# Substitutions in a minibinder against an oomycete dienelactone hydrolase domain protein

The target was a dienelactone hydrolase domain-containing protein from Oomycota.

Target sequence: MSSCCPPGSEPARETSSHVGSVKSFGNSNLYVAGPPTAKVGVLAFPDIFGYDSGRSKEDADRLGREEGYAVVIVDAANGDWIDLESDVYSLAGAWLKTKDYDSVVKPRIDDAIAYLKQEAKVESICSYGYCFGGWVGARLSTLDNPVIKGHVSFHPSWVVEQLVNGEGAVEKMTEAIKVPQLLLSASNDPDFVRSGGSVDQILKTNKSIASLSDVVDFEYVVHGWVNRGDLSDAKVKASADEAWERARAFFKSLL

Starting minibinder: MLSVAEQIVLAYFFGGRAPTEEEIERLREKFGDDEDLDLARKMLNAESDEEEKRYVDEFLRRRGR

Modelled complex:
Amino acid sequence: MSSCCPPGSEPARETSSHVGSVKSFGNSNLYVAGPPTAKVGVLAFPDIFGYDSGRSKEDADRLGREEGYAVVIVDAANGDWIDLESDVYSLAGAWLKTKDYDSVVKPRIDDAIAYLKQEAKVESICSYGYCFGGWVGARLSTLDNPVIKGHVSFHPSWVVEQLVNGEGAVEKMTEAIKVPQLLLSASNDPDFVRSGGSVDQILKTNKSIASLSDVVDFEYVVHGWVNRGDLSDAKVKASADEAWERARAFFKSLL
Amino acid sequence: MLSVAEQIVLAYFFGGRAPTEEEIERLREKFGDDEDLDLARKMLNAESDEEEKRYVDEFLRRRGR
């Protein structure tokens, strides 16, 4: 049997079954799921492989079907995602440099927000993101007058902020966060995004969001488990189910 | 420019897996010999998730070099 997974982190994988649709809106191609009558919108931020990989579409479909939310997966990289077959170790740095938050990512988020408000006519918006997408939503959470009520990070790559902006940058970003956060961190995610880490401590001192925020460690799984993990492994399955149970409860607490 | 260590860590958390031997060799071709490439091989060959995390933490510490 060939080695199917390196130790430590979940691999990229092909997109799973899905029933939503891609819609052009503004300058974005949005993946849209959930009923047209939804009053709550959810922005979903993909990892670097985009919404055509892993369970990204399946998770959005399930959330839309089971909770009745209008879920939009944001084309945050403007169609320029890393291919599953690509040498991510040689491409990720160059790729990230082309994804300036203000000039590339935020306009794509704005298209998705406009879709939710204008087409889906939702009354409130929350967000979630996997990996890179966790960081995207964290940055969105720092804006004045934020449109989202709160953000969930699955196996968050908030380390992007530190790698780009240096020591202390993640803490500075966390200090600027204005809406509740749920972080669901893998056993091998950096200590600063795990329970008791600097992010957790900073969130707990922010009285406006502390009572609804949390950082939860998942000791039996590795980075990527929620959208890329092998669900035939019982611990992976149970951990992914718990992560979504917590995310759904978090959204309800905001609404 | 990201350092070799920063590129490995970024790609690890973006890709969700340790680098393959082929990926390590492409980095060597691009950047030449570097202590972080030996560390990347240890990461690839780690026997447990705990061991792999220890090597990733070492990359994060090397960021300040």

Nothing here was measured: both the structures and the outcomes came from computational prediction.

## Mutant 1: A11M+P19V

The binder substitutions A11M, in helix 1, and P19V, in the following loop, together ranked worse than the starting design. Neither design could be placed on the target with confidence, so there were no reliable contacts to compare. The starting design remained the running best.

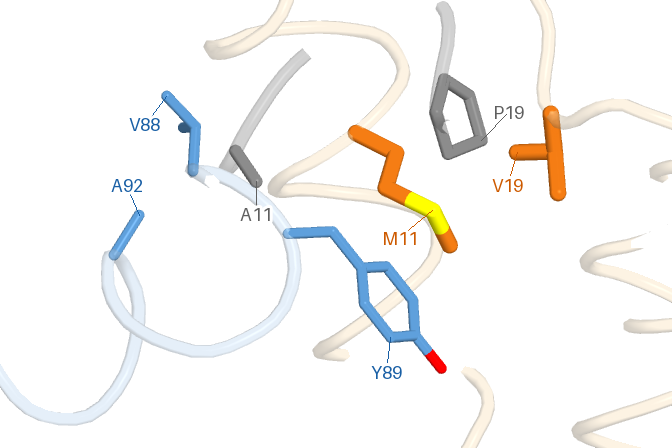
A11M+P19V near target Val88, Tyr89 and Ala92, with old side chains in gray, new ones in orange and target residues in blue. These views use one predicted model apiece and draw its polar contacts as dashes; the discussion ignores those that don't recur across predictions.

## Mutant 2: A11F+Y12T

A11F+Y12T came out behind in the prediction. The pair put an aromatic ring at one position of helix 1 and removed one from the next. The binder's placement stayed uncertain, and both substitutions were dropped.

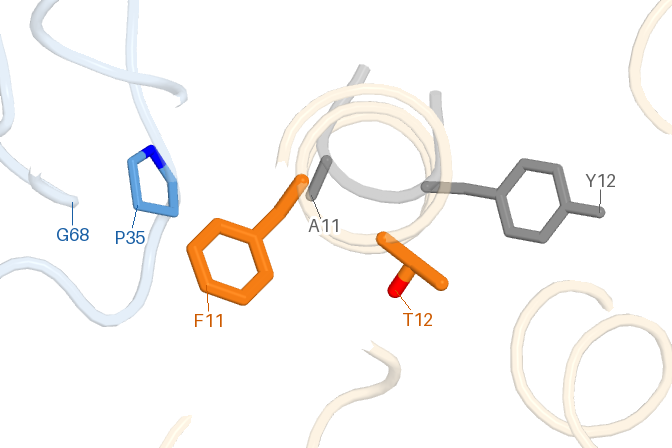
A11F+Y12T with target Pro35 and Gly68, the old binder overlaid on the new pose.

## Mutant 3: A11D+F13W

With A11D+F13W, the modelled interaction got weaker. Helix 1 gained a negative charge and a larger ring without acquiring a dependable binding mode. Aspartate generally suits a helix less well than alanine, but its effect could not be separated from the tryptophan's.

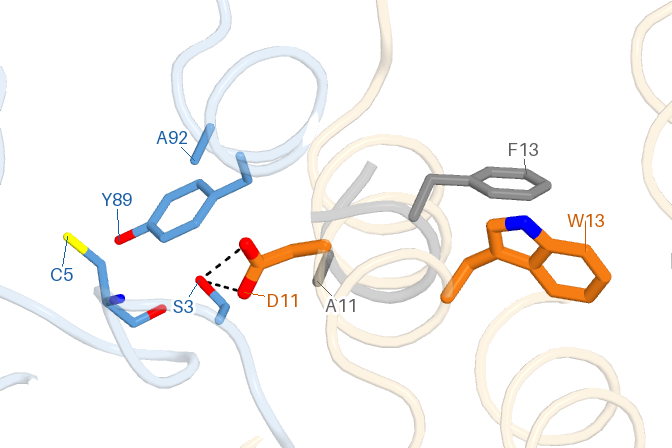
A11D+F13W with target Ser3, Cys5, Tyr89 and Ala92, the old binder overlaid on the new pose.

## Mutant 4: E6F

E6F was predicted to destabilize the complex. Trading a helix 1 glutamate for phenylalanine offered more hydrophobic surface, but the docking remained unresolved and no contact could be blamed.

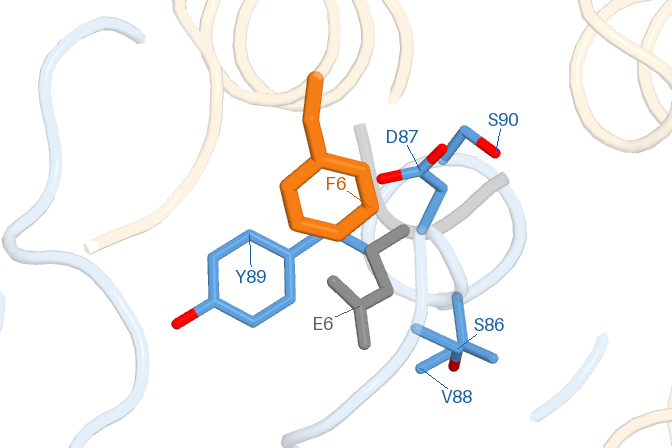
E6F with target residues Ser86 through Ser90, the old binder overlaid on the new pose.

## Mutant 5: R17E

R17E, a charge reversal in the loop after helix 1, ranked worse than the running best. With no trustworthy arrangement of the two chains, it was unclear what either charge faced, and the binder kept Arg17.

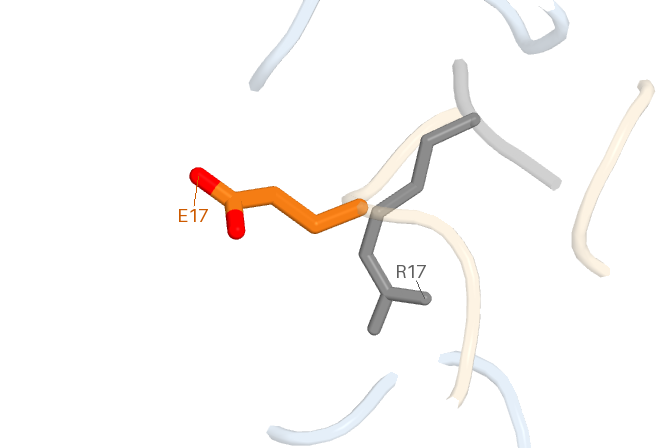
R17E with the old binder overlaid on the new pose and no target residue near enough to draw.

## Mutant 6: I8W+A11F

I8W+A11F put two bulky aromatic side chains on helix 1 and came out behind in the prediction. Residues three apart lie on roughly the same face of a helix, but this enlarged patch found no convincing site on the target.

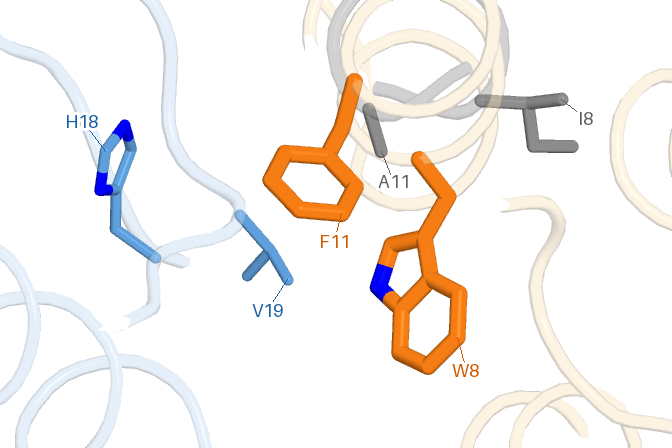
I8W+A11F with target His18 and Val19, the old binder overlaid on the new pose.

## Mutant 7: A11L

A11L alone weakened the modelled interaction. Unlike the paired substitutions, this one isolated binder position 11 and showed that alanine was preferred to leucine in this background. The geometry was too uncertain to say why.

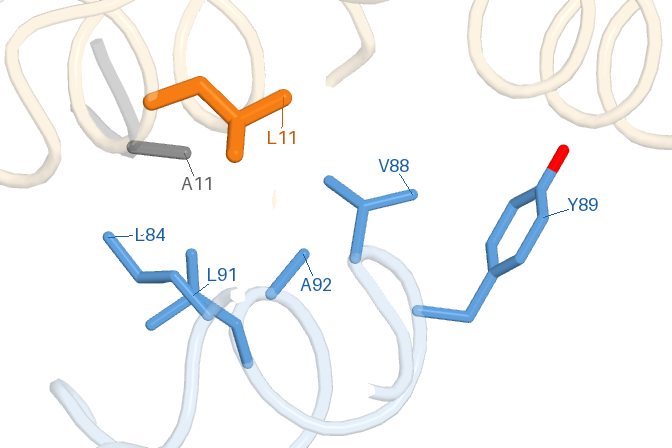
A11L near target Leu84, Val88, Tyr89, Leu91 and Ala92.

## Mutant 8: A11L+E52D

A11L+E52D ranked worse than the running best, which was still the starting design. Shortening an acidic side chain in helix 4 did not rescue the leucine in helix 1, and the binder's position remained in doubt.

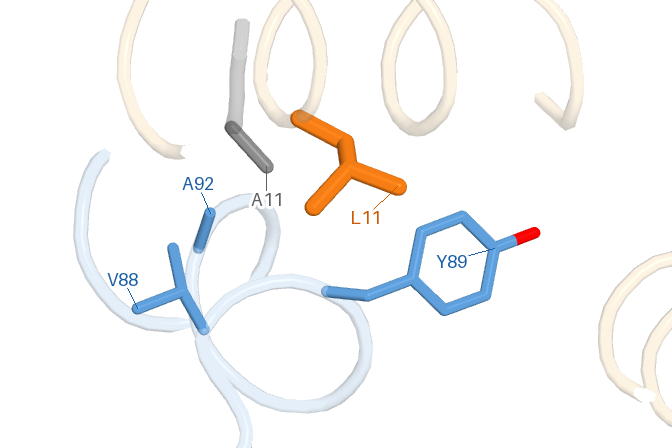
A11L, from the A11L+E52D pair, near target Val88, Tyr89 and Ala92.

## Mutant 9: Q7L

Q7L, in helix 1, came out far ahead in the prediction and became the running best. The binder now had a credible position on the target, although Leu7 itself only grazed target Gly93.

So slight a contact did not explain so large a gain. Leucine may have favored the local helix or helped its neighbors settle against the target, but nothing suggested that it served as a hydrophobic anchor.

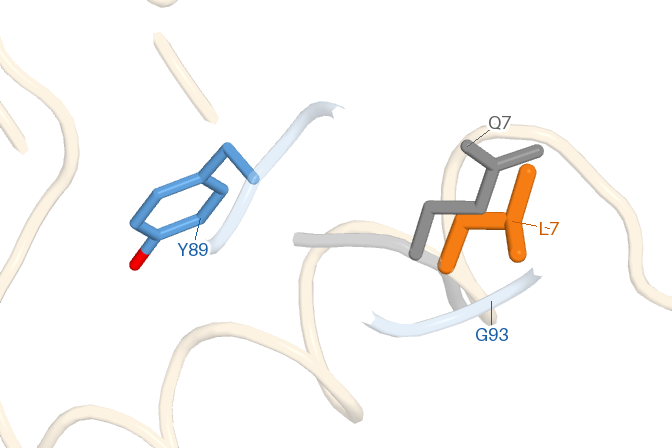
Q7L near target Tyr89 and Gly93.

## Mutant 10: F13M

F13M was predicted to destabilize the complex severely. In the running best, Phe13 of helix 1 rested against target Val159, Asp189 and Pro190, while its backbone hydrogen bonded to target Ser157 and His223. With methionine, the binder could no longer be placed reliably.

Backbone hydrogen bonds do not require a particular side chain, so the flexible methionine may have disturbed how this part of the helix was seated. That alone did not show that the ring was essential. The substitution was discarded.

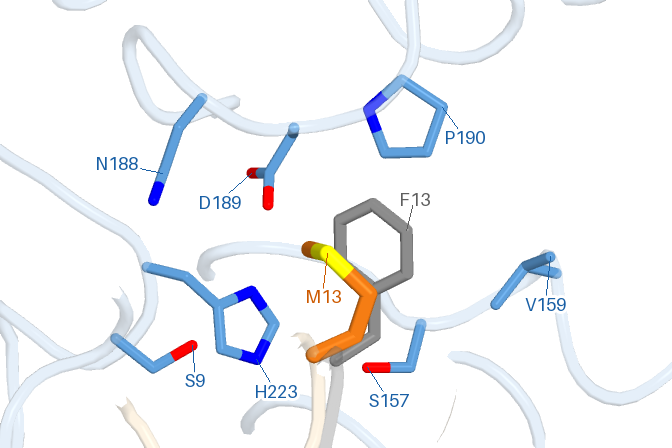
F13M near target Ser157, Val159, Asn188, Asp189, Pro190 and His223.

## Mutant 11: E6D+E23D

E6D+E23D ranked far worse than the running best. Binder Glu6, in helix 1, had lain against target Leu163. Binder Glu23, in helix 2, had touched target Tyr89 and Asp87, despite sharing the latter's negative charge. Once both were shortened, confidence in the docking was lost.

Aspartate preserves the charge but has less reach and a lower helix propensity, and either could have mattered. The loss could not be assigned to one position, and neither substitution was kept.

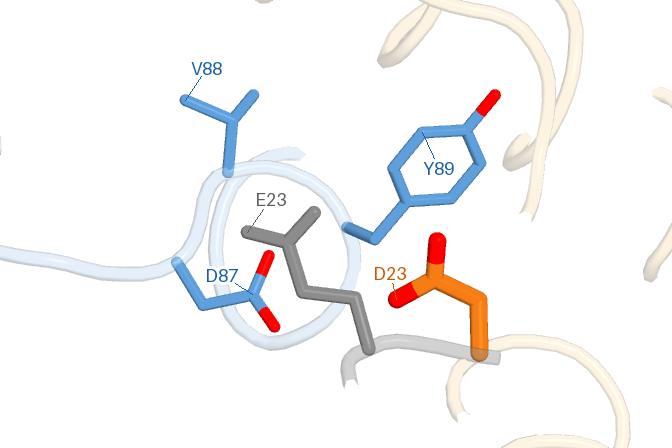
E23D, from the E6D+E23D pair, near target Asp87, Val88 and Tyr89.

## Mutant 12: G15L

G15L, at the end of helix 1, strengthened the modelled interaction and was carried forward alongside Q7L. Binder Gly15 had offered only a backbone hydrogen bond to target Arg228. Leucine kept that bond and added packing against target Val88 and Tyr89, so it probably helped by covering nonpolar surface that glycine could not reach.

Next door, binder Phe14 gained contact with target Ser157 and a backbone hydrogen bond to target Arg228, and binder Lys30 bonded to the backbone of target Ser90. In exchange, binder Tyr12 lost its hydrogen bond to target Asn188, and binder Glu23 stopped packing against target Asp87.

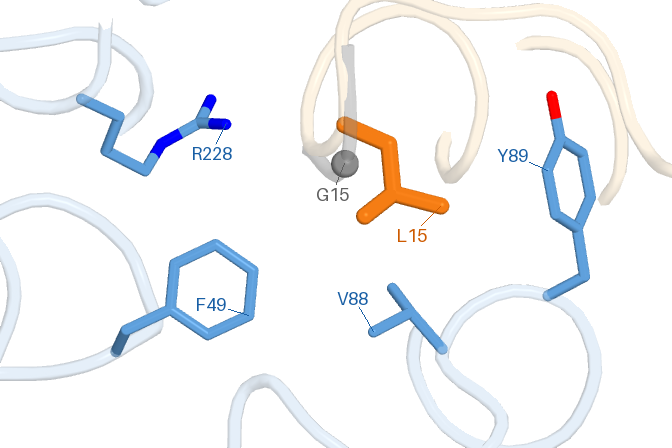
G15L near target Phe49, Val88, Tyr89 and Arg228.

## Mutant 13: E6A+F13A

E6A+F13A trimmed two helix 1 side chains and came out ahead in the prediction, becoming the running best. Binder Ala6 only brushed target Leu163, where glutamate had packed. Binder Ala13 gave up the ring's contacts with target Val159, Asp189 and Pro190 but retained the backbone hydrogen bonds to target Ser157 and His223.

The new contacts appeared on helix 4: binder Lys53 met target Pro190, and binder Asp57 settled against target Asp191 and hydrogen bonded to its backbone. Removing the ring may have let that helix approach. Since methionine had fared badly at position 13, albeit before G15L, smaller was not automatically better. Neither alanine was tested alone, so the credit belonged to the pair.

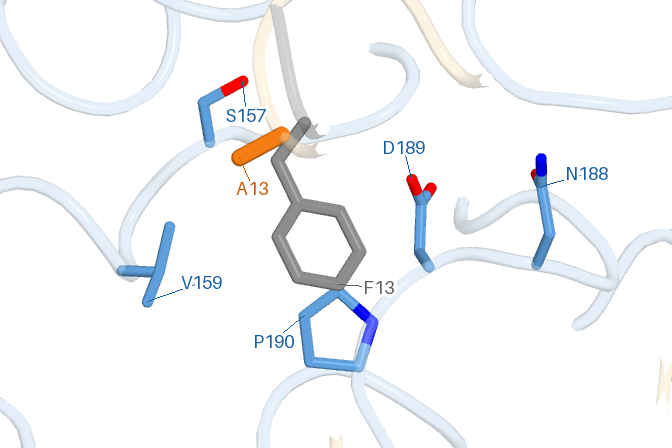
F13A, from the E6A+F13A pair, near target Ser157, Val159, Asn188, Asp189 and Pro190.

## Mutant 14: L7E+M43L

L7E+M43L was predicted to stabilize the complex, and both substitutions joined the running best. Where binder Leu7 had merely skimmed target Gly93, Glu7 hydrogen bonded to that residue's backbone. In helix 3, binder Met43 had made marginal contact with target Tyr89, and Leu43 had no persistent partner on the target.

Binder Val9 also gained packing against target Leu163, as did binder Lys53 against target Asp189 and Asp191. A carboxylate is a good acceptor for an exposed backbone NH, which might explain why glutamate suited a site where the original neutral glutamine had done poorly. The background had changed by then, however, and M43L could have contributed through the binder's own fold.

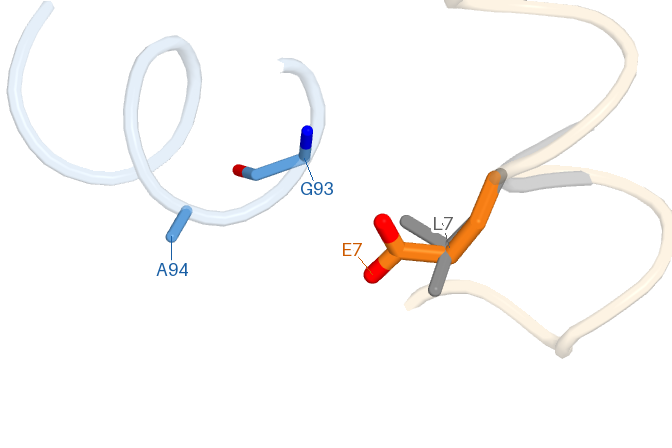
L7E, from the L7E+M43L pair, near target Gly93 and Ala94.

## Mutant 15: L60E

With L60E, in helix 4, the modelled interaction got much weaker. Binder Leu60 had nestled against target Val159, Pro190 and Phe192, with a backbone hydrogen bond to target Gln162. Glutamate held no lasting contact, and the binder shifted. Its Leu2 and Val9 came away from target Leu163, and its Lys53 from target Asn188.

The likely cause was the cost of putting a charge against a hydrophobic patch. Leu60 was retained.

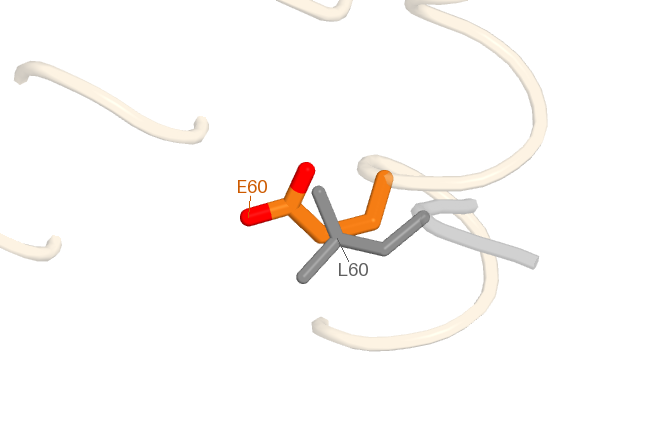
L60E with the old binder overlaid on the new pose and no target residue within drawing range.

## Mutant 16: L10I

L10I, in helix 1, ranked worse and was not kept. Binder Leu10 had packed against target Ala92, Leu96 and Leu163, and isoleucine preserved those contacts while adding target Gly93.

Its surroundings changed more. Binder Leu2 moved from target Leu163 to Gly93 and Lys97, and binder Phe14 gained target Leu96. Binder Val9 lost target Leu163, and binder Ala13 lost its backbone hydrogen bond to target His223. Isoleucine branches close to the backbone and may have nudged the helix out of its preferred seating, at a cost that the new contacts did not repay.

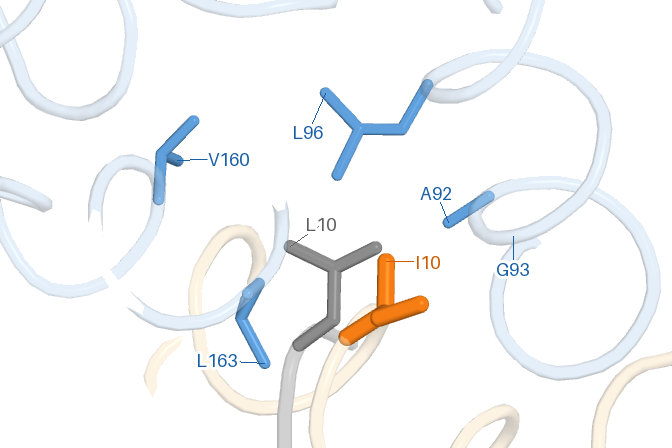
L10I near target Ala92, Gly93, Leu96, Val160 and Leu163.

## Mutant 17: L10H

L10H fell far behind the running best in the prediction. Leucine's fit against target Ala92, Leu96 and Leu163 gave way to a complex with no dependable geometry. A flat, polar imidazole was presumably a poor match for those aliphatic side chains. Together with L10I, this suggested that both shape and hydrophobicity mattered, and the binder kept Leu10.

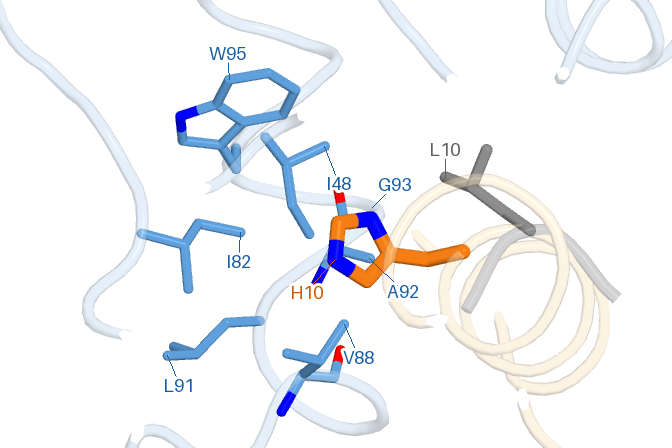
L10H overlaid on the earlier design's pose, near target Ile48, Val88, Leu91, Ala92 and Trp95.

## Mutant 18: D57N

D57N, in helix 4, ranked about level with the running best and did not replace it. Binder Asp57 had packed against target Asp191 and bonded to its backbone, at the price of bringing two negative charges together. Asparagine kept those contacts, removed the like-charge pairing and added a further hydrogen bond to Asp191.

Meanwhile, binder Lys53 gained a hydrogen bond to the backbone of target Ser187 but lost its packing against target Asp189 and Pro190, and binder Val9 lost target Leu163. The gains and losses may simply have cancelled.

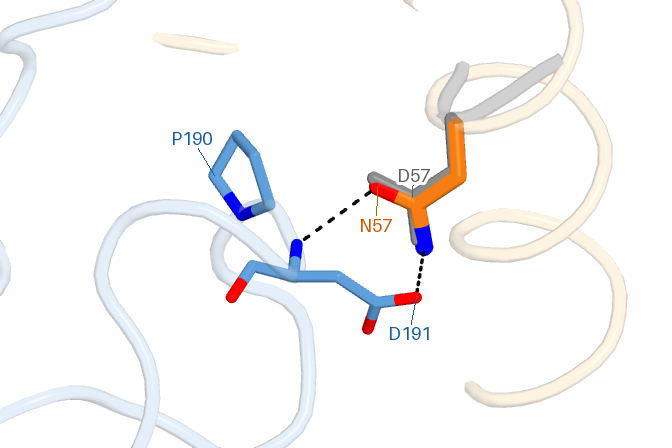
D57N near target Pro190 and Asp191.

## The overall best design

Mutant 14 was the overall best. It carried E6A+Q7E+F13A+G15L+M43L relative to the starting design, ranked far better than it, and had a confidently predicted interface.

Final sequence: MLSVAAEIVLAYAFLGRAPTEEEIERLREKFGDDEDLDLARKLLNAESDEEEKRYVDEFLRRRGR

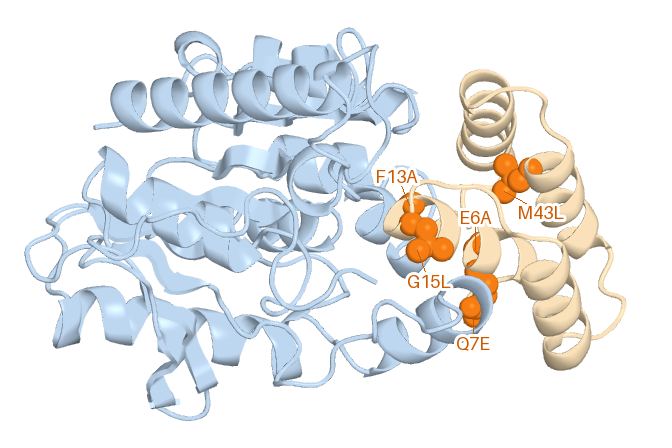
The whole final complex, with the target in pale blue, the binder in pale orange and the side chains that differ from the start as orange spheres.

## What this target wanted from a binder

The predictions favored a hydrophobic face on helix 1. Binder position 10 did best as leucine, against target Ala92, Leu96 and Leu163, and leucine beat glycine at position 15, beside target Val88 and Tyr89. Binder Phe14, though never varied, sat among target Ile48, Trp95, Cys131, Phe132 and Val160. Alanines at binder positions 6 and 13 were favored as a pair, with the backbone of 13 bonding to target Ser157 and His223. Binder Glu7, favored together with Leu43, reached the backbone of target Gly93.

On helix 4, the predictions favored nonpolar Leu60 against target Val159, Pro190 and Phe192. Binder Lys53 and Arg61 formed salt bridges with target Asp191, as Arg26 in helix 2 did with target Asp87, although none was tested by substitution. Binder position 57 accepted aspartate or asparagine about equally.

The predictions argued against a negative charge at binder position 60, isoleucine or histidine at 10, methionine at 13, and aspartates at 6 and 23 together. Every mutant that replaced Ala11 also came out behind, but all were made before the binder had a reliable placement, so they gave weaker guidance for the final interface.